Scientist: The target is flavin reductase from Hyphomonadaceae, possibly one domain of it.
Target sequence: MTNDSQSFRAAMAQLGSAVCILSTGGPAGRYGITASAVTAVSDDPPSLIVCVNRNSGANAAIKTNGRLCVNVLSCDQETVSAAFSNPSVVPARRFDTGEWQDSPIGNPVLAETAAYFDCEVDKAVEYGTHTVFFCKALDISVSQATTCLIYQGRAYHKIEGFG
Starting nanobody, numbered straight along the chain: QVQLQESGGGVVGPGGSLRLACAFSGRIDDYYTLAWFRQTPGEERDFVAAINLKNGITSYGDFVEGRFTITRDNAKNTVNLQMNFLKPEDTADYYCAAWNPRRYSKEYVYWGQGTQVTVSS

The two are predicted to dock like this:
């Protein structure tokens, strides 16, 4: 009970994370989901992992399309985060929020983000309730004009630093 | 150019099994995805299953519900669909398809000619 899933979720809620949208396009159509389980793996080659629940439609779509973009939300994009985490919004209608363009490999890419990583999926590992996708970044963009959106304590936060 | 040829369709009773094969040939770029779709008269094609040739990642349409398995046979250059516990609603033309996810072009999905599966009630 004390080290059960309730305690795990409570502790994870304290871990502040950048809010991202995982977006994919291709034969399975467009799918996107709000996520924070994203971390770097290697810089040579540029690689990261993302973890996606096996029950999410985004999971199957990423597997079918073989690619995804990690869109690191700017501090002003909490409405996009809300839209892509709302289970009542059908997948295609989530993209009505925010301005999206297709990357050369076919992933939806969100405008005005803090950064994005346009990736191919290189490996997938099933673990517990999730798939761990190993992603090779094919194109990377970084904004100098904004800071990212943080999720912590089940609330959104802006980064406030010395600059 | 990619060529795809389906085989293994036929007639089976409910609860039965069939194994479809898609033989592929021509220039398959490194990392093509091979897939199965199905189509009933008057409907759009439905996604059934896919496998990526490089990394082996598979995916399935929701209606599959664990009943079908897609595999690759490297020795025969085929992608196979094992279909178990077949239901009358699985009756359709089944098509093999191929595309390269690294060089996405909305213009290019290669299609086979199809093989008919009939599940008689």
Every structure and every effect on binding discussed here comes from a prediction model, not from a laboratory measurement. The first variant combines K54R in CDR2 with P101V in CDR3. In the parent sequence, Lys54 has no steady contact with the target, while Pro101 makes a backbone hydrogen bond to the target's Arg67. Summarise the binding consequence.

Colleague: Enhanced binding is predicted, so both mutations enter the parent sequence. Arg54 forms salt bridges with the target's Glu120 and Asp122 and hydrogen-bonds to the backbone of its Val121. Val101 keeps the backbone bond to Arg67 and packs against Gly66. The new charge pairing probably helps, but the two changes come together, so neither can take the credit alone.

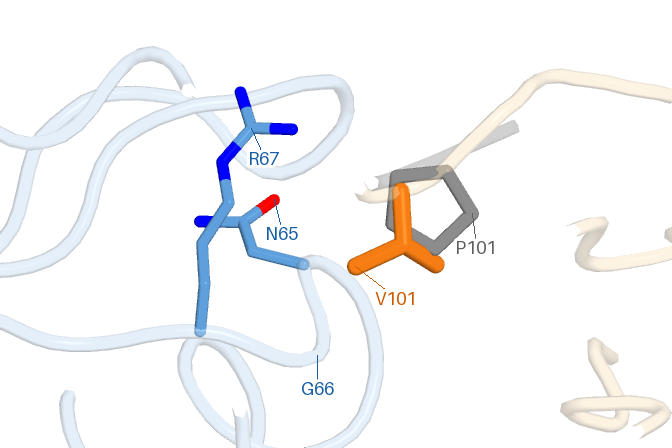
Close-up of P101V, with the old side chain in gray, the new one in orange and the target's Asn65, Gly66 and Arg67 in blue. Only one of the repeated predictions is pictured each time, with dashes for its possible hydrogen bonds; the text follows the consensus of the predictions, so the two can differ.

Scientist: Next, S59N in CDR2 with W99L in CDR3. Ser59 packs on the target's Lys63 and Thr64 and hydrogen-bonds to Thr64; Trp99 packs on its Pro27. I'm tempted to drop this pair from the panel. Would that mean missing a better binder?

Colleague: No, drop it; a large loss of binding is predicted, and the parent sequence stays. The model finds no placement of this variant it can trust, so there are no new contacts to interpret. Asparagine is bulkier than serine, and leucine lacks tryptophan's aromatic ring. Either change could be responsible.

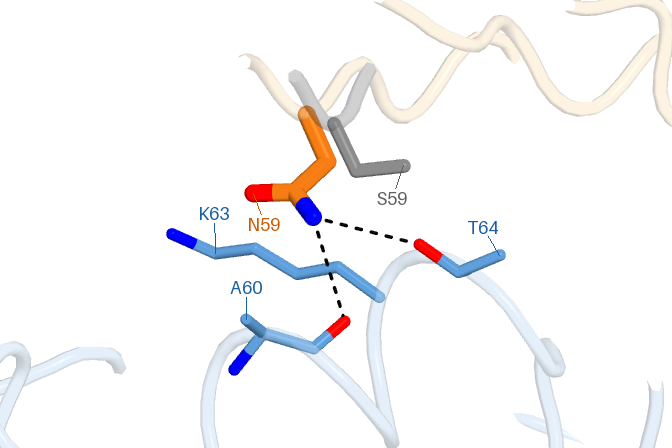
Close-up of S59N, with the target's Ala60, Lys63 and Thr64.

Scientist: What's the likely effect of T33I in CDR1 with N100H in CDR3? Thr33 has no steady contact, and Asn100 only grazes the target's Arg67.

Colleague: Likely a gain in binding, by the model's reckoning, and both mutations are carried forward. Ile33 now lightly touches the target's Lys63, Thr64, Asn65 and Gly66. His100 hydrogen-bonds to Arg67, but through its backbone, so the imidazole isn't making that bond. Elsewhere, the binder's Tyr31 packs on Glu120, and Asn55 adds a bond to the backbone of Asp122. The greasier side chain at 33 may help, though the pair isn't separated.

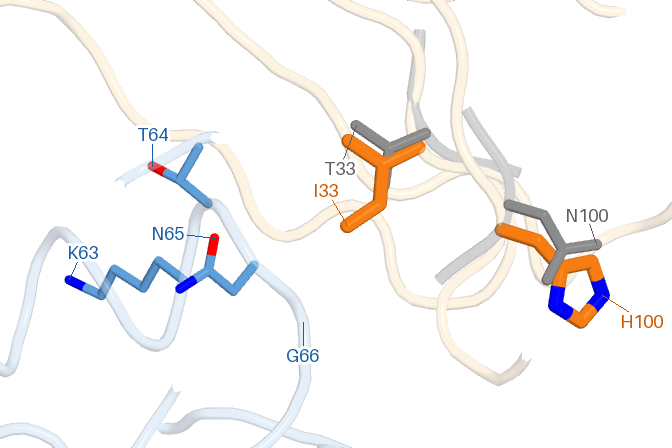
Close-up of T33I and N100H, with the target's Lys63, Thr64, Asn65 and Gly66.

Scientist: Now R54H with R102K. Arg54 holds the target's Glu120 and Asp122 by salt bridges and bonds to the backbone of Val121. Arg102 pairs with Glu120 and packs on Leu138, despite the like charge of nearby Lys136. Would this variant hurt the binder's grip?

Colleague: Yes, weaker binding is predicted, and the parent sequence is unchanged. His54 keeps only a hydrogen bond to Asp122. Lys102 still packs on Glu120 and Leu138, but without the salt bridge. The likely reason is weaker charge pairing with the target's acidic residues, with the blame shared between the two positions.

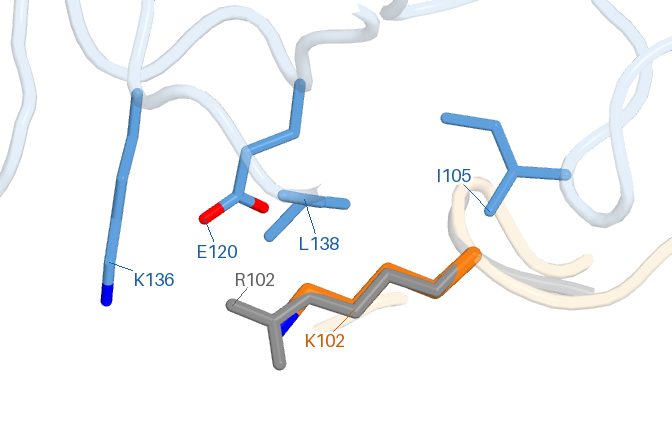
Close-up of R102K, with the target's Ile105, Glu120, Lys136 and Leu138.

Scientist: R54K with V101P puts the starting residues back at both positions. Arg54 has the acidic contacts just described; Val101 packs on the target's Gly66 and bonds to Arg67 through its backbone. Summarise the binding consequence.

Colleague: Reduced binding is expected, so the parent sequence keeps Arg54 and Val101. Lys54 again finds no steady partner. Pro101 retains both of valine's contacts, while the binder's His100 loses its backbone bond to Arg67. Trp99 gains a bond to the backbone of Thr64, which evidently doesn't compensate. The missing arginine contacts are the plainest explanation, but proline's part can't be excluded.

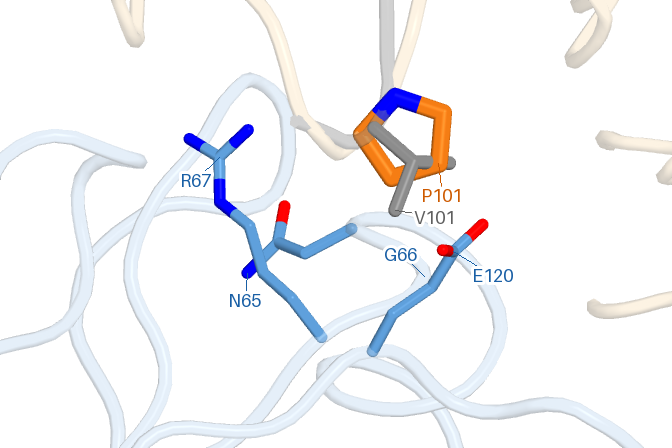
Close-up of V101P, with the target's Asn65, Gly66, Arg67 and Glu120.

Scientist: Then N55D with S59T, both in CDR2. Asn55 bonds to the backbone of the target's Val121 and Asp122 and packs on Asp122. Ser59 packs on Lys63 and Thr64 and bonds to Thr64. I'm tempted to drop this one. Would I miss a better binder?

Colleague: No, drop it; the model expects far weaker binding, and the parent sequence stands. It gives no dependable pose. Asp55 would bring a negative charge close to the target's Asp122, which probably repels it. Thr59 is only slightly larger than serine, but its share remains unknown.

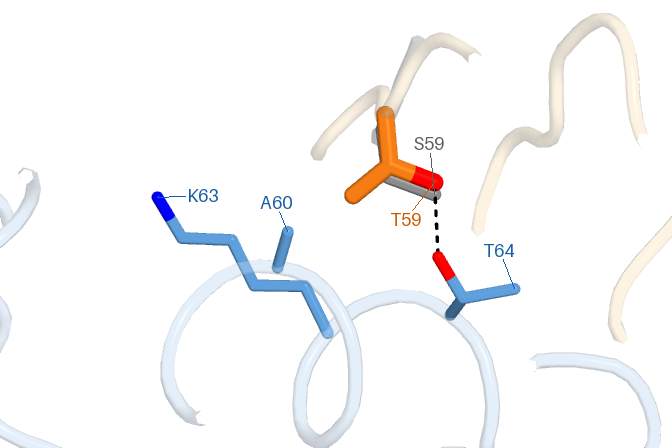
Close-up of S59T, with the target's Ala60, Lys63 and Thr64.

Scientist: What's the likely effect of W99H on its own? Trp99 packs on the target's Pro27 and Thr64.

Colleague: Likely a gain in binding, as modelled, and His99 joins the parent sequence. It still packs on Pro27, now also on Asn65, and its side chain bonds to the backbone of Thr64. Around it, the binder's Arg103 and Ser105 gain backbone bonds to Arg67, and Tyr108 packs on Pro27; Arg54 loses its packing on Asp122. A smaller, polar ring seems to suit this spot.

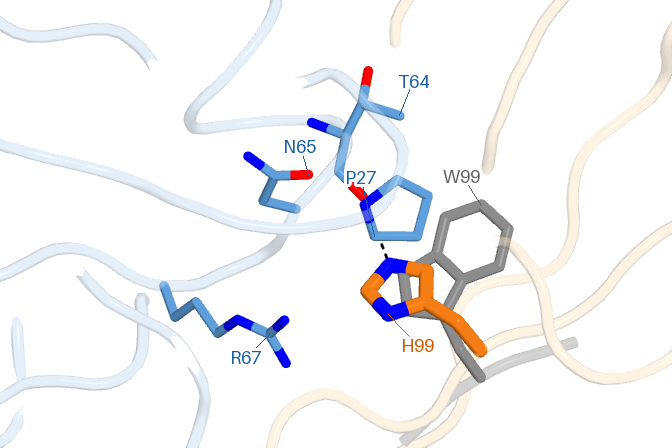
Close-up of W99H, with the target's Pro27, Thr64, Asn65 and Arg67.

Scientist: I33N with H99I changes two recently altered positions. Ile33 lightly touches the target's Lys63, Thr64, Asn65 and Gly66; His99 has the contacts you've just given. Would this variant hurt the binder's grip?

Colleague: Yes, badly, according to the prediction, and the parent sequence is kept. No reliable pose emerges. Isoleucine at 99 can't replace histidine's side-chain hydrogen bond, which may contribute, but asparagine at 33 changes at the same time.

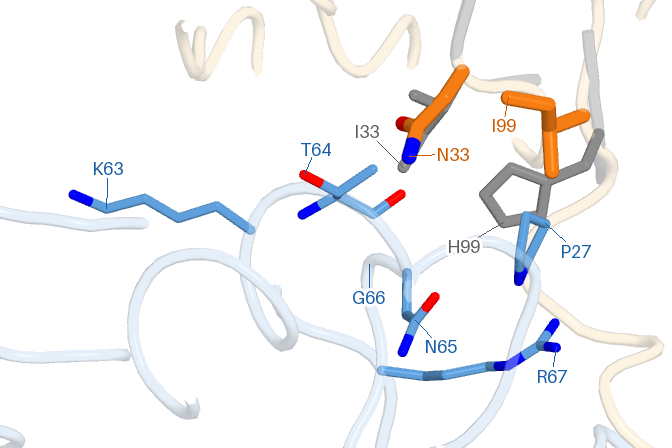
Close-up of H99I and I33N, with the variant laid onto the earlier design's pose and the target's Pro27, Lys63, Thr64, Asn65, Gly66 and Arg67 shown.

Scientist: Y108V is a single mutation late in CDR3. Tyr108 packs on the target's Pro27. Summarise the binding consequence.

Colleague: Reduced binding is predicted; the parent sequence keeps Tyr108. Val108 has no steady contact, probably because it is smaller. The binder's Arg103 and Ser105 also lose their backbone bonds to Arg67, and Tyr104 loses its bond to Asp102. His99 gains a bond to Arg67, without rescuing the variant.

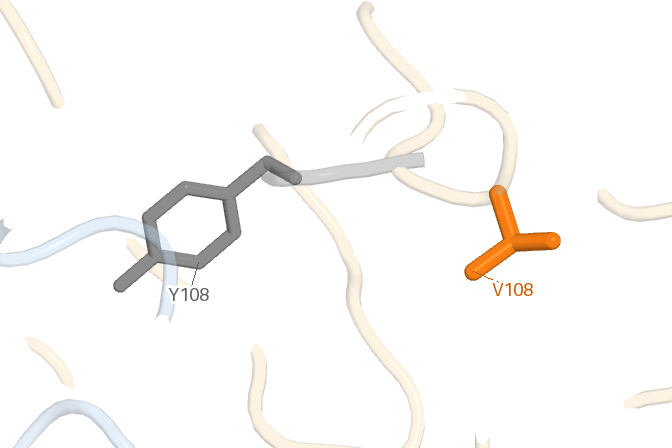
Close-up of Y108V, with the old binder laid onto the new pose; no target residue is close enough to be drawn.

Scientist: E107L is next, also alone. Glu107 just brushes the target's Pro27. I'm tempted to drop it. Would that mean missing a better binder?

Colleague: No, drop it; binding is predicted to decline, and the parent sequence stays. Leu107 brushes Pro27 in the same way, so the contacts don't explain the loss.

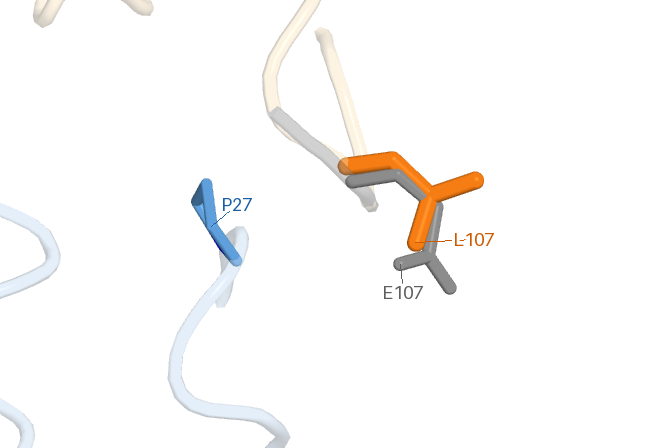
Close-up of E107L, with the target's Pro27.

Scientist: What's the likely effect of K106P with Y108N? Lys106 lightly touches the target's Gly26, Pro27 and Asp102, and Tyr108 packs on Pro27.

Colleague: Likely no real change, on the model's estimate, so the parent sequence is retained. Neither new residue has a steady contact. The binder's Tyr104 gives up Asp102 for Gly26, and Arg103 loses its backbone bond to Arg67. In exchange, Phe37 packs on Pro27 and His99 bonds to Arg67. These gains may offset the losses, so losing Tyr108's contact need not be costly in every context.

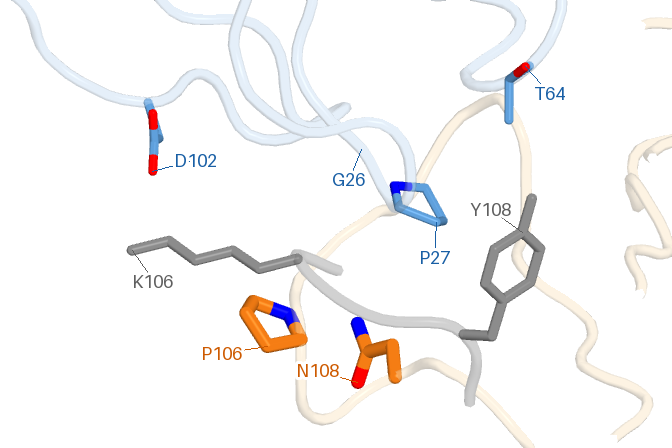
Close-up of K106P and Y108N, with the target's Gly26, Pro27, Thr64 and Asp102.

Scientist: Consider I57L with R102Y. Ile57 packs on the target's Lys63, Lys123 and Ala124. Arg102 has its salt bridge with Glu120 and packs on Leu138. Would this variant hurt the binder's grip?

Colleague: Yes, a large loss is predicted, and the parent sequence holds. The model can't place the variant with confidence. Tyrosine lacks the positive charge needed to pair with Glu120, a likely factor, but the change at 57 may matter too.

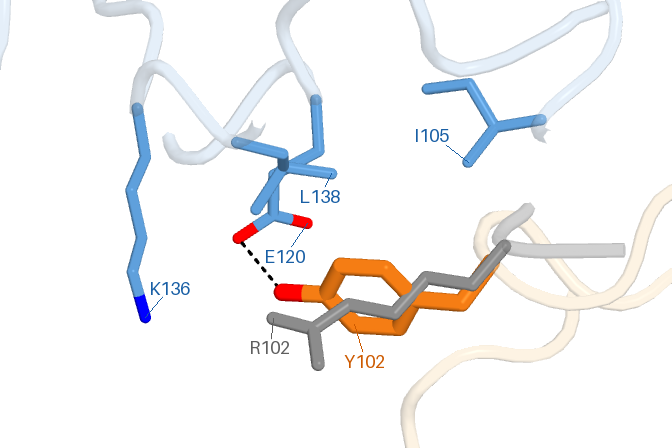
Close-up of R102Y, with the target's Ile105, Glu120, Lys136 and Leu138.

Scientist: Now T58S with Y104L. Thr58 grazes the target's Lys63. Tyr104 hydrogen-bonds to Asp102 and packs on Asp102 and Gly106. Summarise the binding consequence.

Colleague: Reduced binding is the prediction, and the parent sequence is unaltered. Ser58 grazes Lys63 as before. Leu104 still packs on Asp102 and gains a backbone-to-backbone bond with the target's Pro104, but has no hydroxyl to replace tyrosine's bond to Asp102. That is the likelier cause, though T58S isn't tested separately.

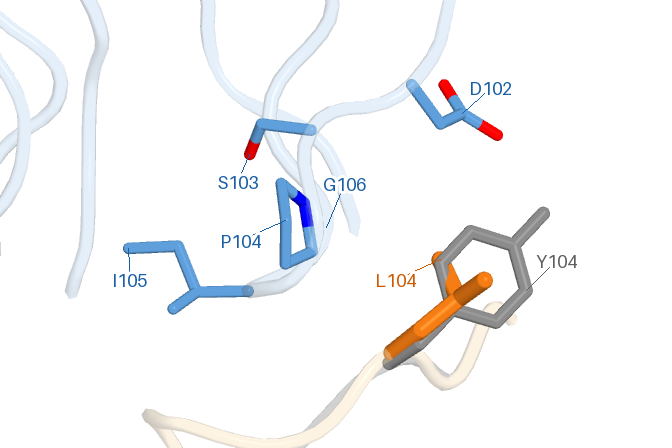
Close-up of Y104L, with the target's Asp102, Ser103, Pro104, Ile105 and Gly106.

Scientist: I57S with Y104I alters two residues whose contacts we've covered: Ile57 on the target's Lys63, Lys123 and Ala124, and Tyr104 on its Asp102 and Gly106. I'm tempted to drop this variant. Would I miss a better binder?

Colleague: No, drop it; much weaker binding is expected, and the parent sequence remains. Again there is no trustworthy pose. Serine offers less greasy surface than isoleucine, and isoleucine can't make tyrosine's hydrogen bond. Both losses are plausible causes, and the pair doesn't rank them.

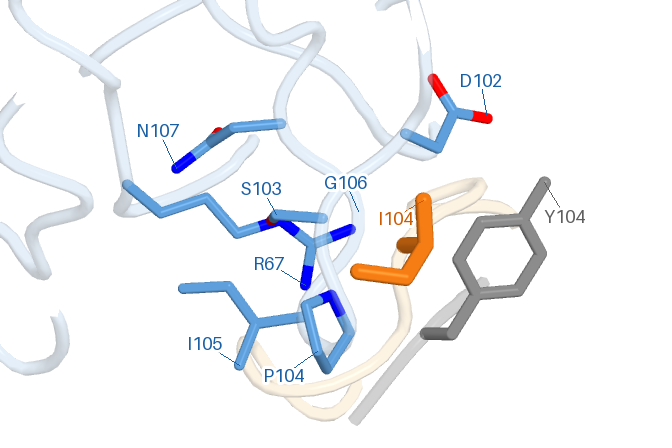
Close-up of Y104I, with the variant laid onto the earlier design's pose and the target's Arg67, Asp102, Ser103, Pro104, Ile105, Gly106 and Asn107 shown.

Scientist: What's the likely effect of R103Y with Y108Q? Arg103 bonds to the target's Arg67 through its backbone, and Tyr108 packs on Pro27.

Colleague: Likely a loss in binding, the model suggests, so the parent sequence stays. Tyr103 only skims the target's Pro104 and Ile105, and Gln108 has no steady contact. The binder's Tyr104 leaves Asp102 and Gly106 to pack on Gly26 and Pro27. Losing its polar contact with Asp102 may be part of the cost.

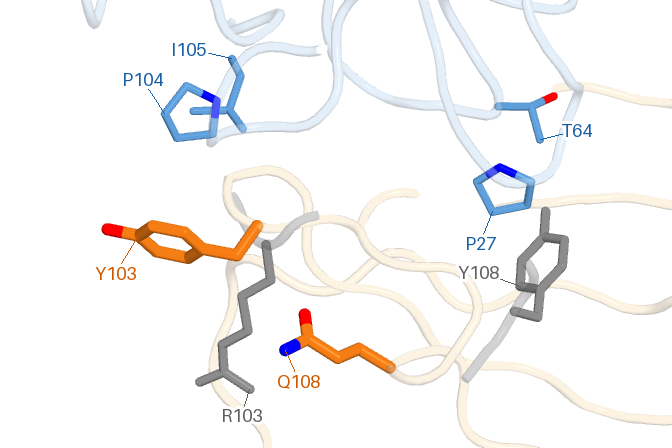
Close-up of R103Y and Y108Q, with the target's Pro27, Thr64, Pro104 and Ile105.

Scientist: K106F stands alone. Lys106 lightly touches the target's Gly26, Pro27 and Asp102. Would it hurt the binder's grip?

Colleague: Yes, weaker binding is predicted, and the parent sequence keeps Lys106. Yet Phe106 packs on the target's Gly25, Gly26, Arg30, Asp102 and Gly106, and His99 gains a bond to the backbone of Asn65. The contacts alone would suggest the opposite, so the loss is unexplained.

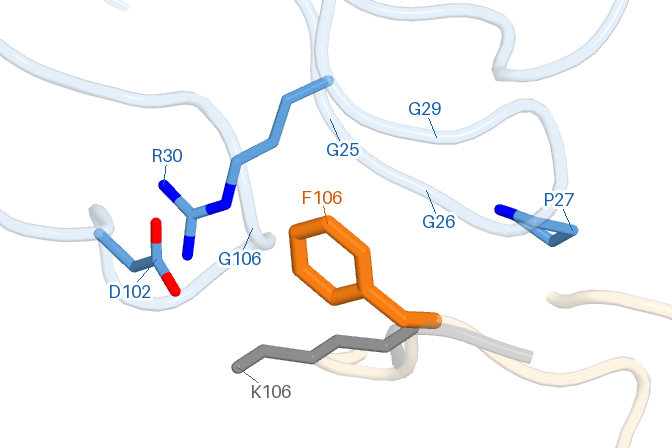
Close-up of K106F, with the target's Gly25, Gly26, Pro27, Gly29, Arg30, Asp102 and Gly106.

Scientist: Which sequence is best overall, then?

Colleague: The one carrying T33I, K54R, W99H, N100H and P101V. It is predicted to bind far better than the starting nanobody.
Best design: QVQLQESGGGVVGPGGSLRLACAFSGRIDDYYILAWFRQTPGEERDFVAAINLRNGITSYGDFVEGRFTITRDNAKNTVNLQMNFLKPEDTADYYCAAHHVRRYSKEYVYWGQGTQVTVSS

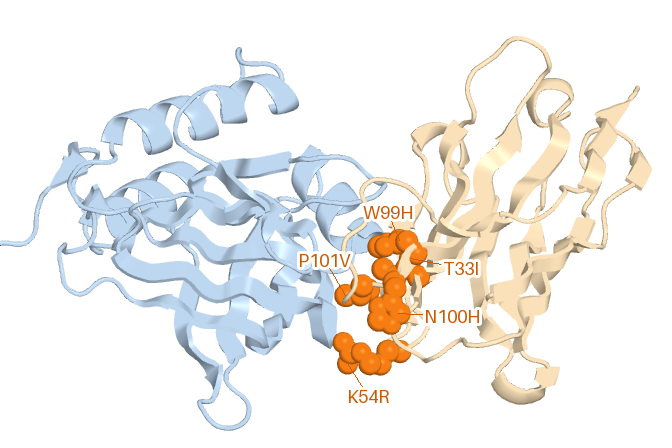
The whole final complex, with the target in pale blue, the binder in pale orange and the side chains that differ from the start as orange spheres.

Scientist: What does this target want from a binder?

Colleague: The predictions favor positive charge facing the target's acidic Glu120 and Asp122: arginine at 54 and 102, since the lysine, histidine and tyrosine variants there all fare worse, though always in pairs. Beside them, keep neutral Asn55, and avoid adding negative charge. Keep Ile57 against Lys63, Lys123 and Ala124, and small, polar Ser59 at Thr64; every variant touching either is much worse, but none isolates them.

In CDR3, His99 has the clearest support, because it beats tryptophan as a single mutation; leucine and isoleucine appear only in failed pairs. Tyr104 should keep its hydroxyl near Asp102. Val101 and Ile33 sit in favorable pairs, so their own worth is less certain. The backbone bonds from 100, 101, 103 and 105 to Arg67 suggest that loop shape matters as well as side chains.

Tyr108 is preferable to valine, but its contact with Pro27 isn't indispensable. Keep Glu107 and Lys106 too, even though their light contacts don't show why. Above all, don't assume that a bigger side chain with more contacts binds better: Phe106 is predicted to do the reverse.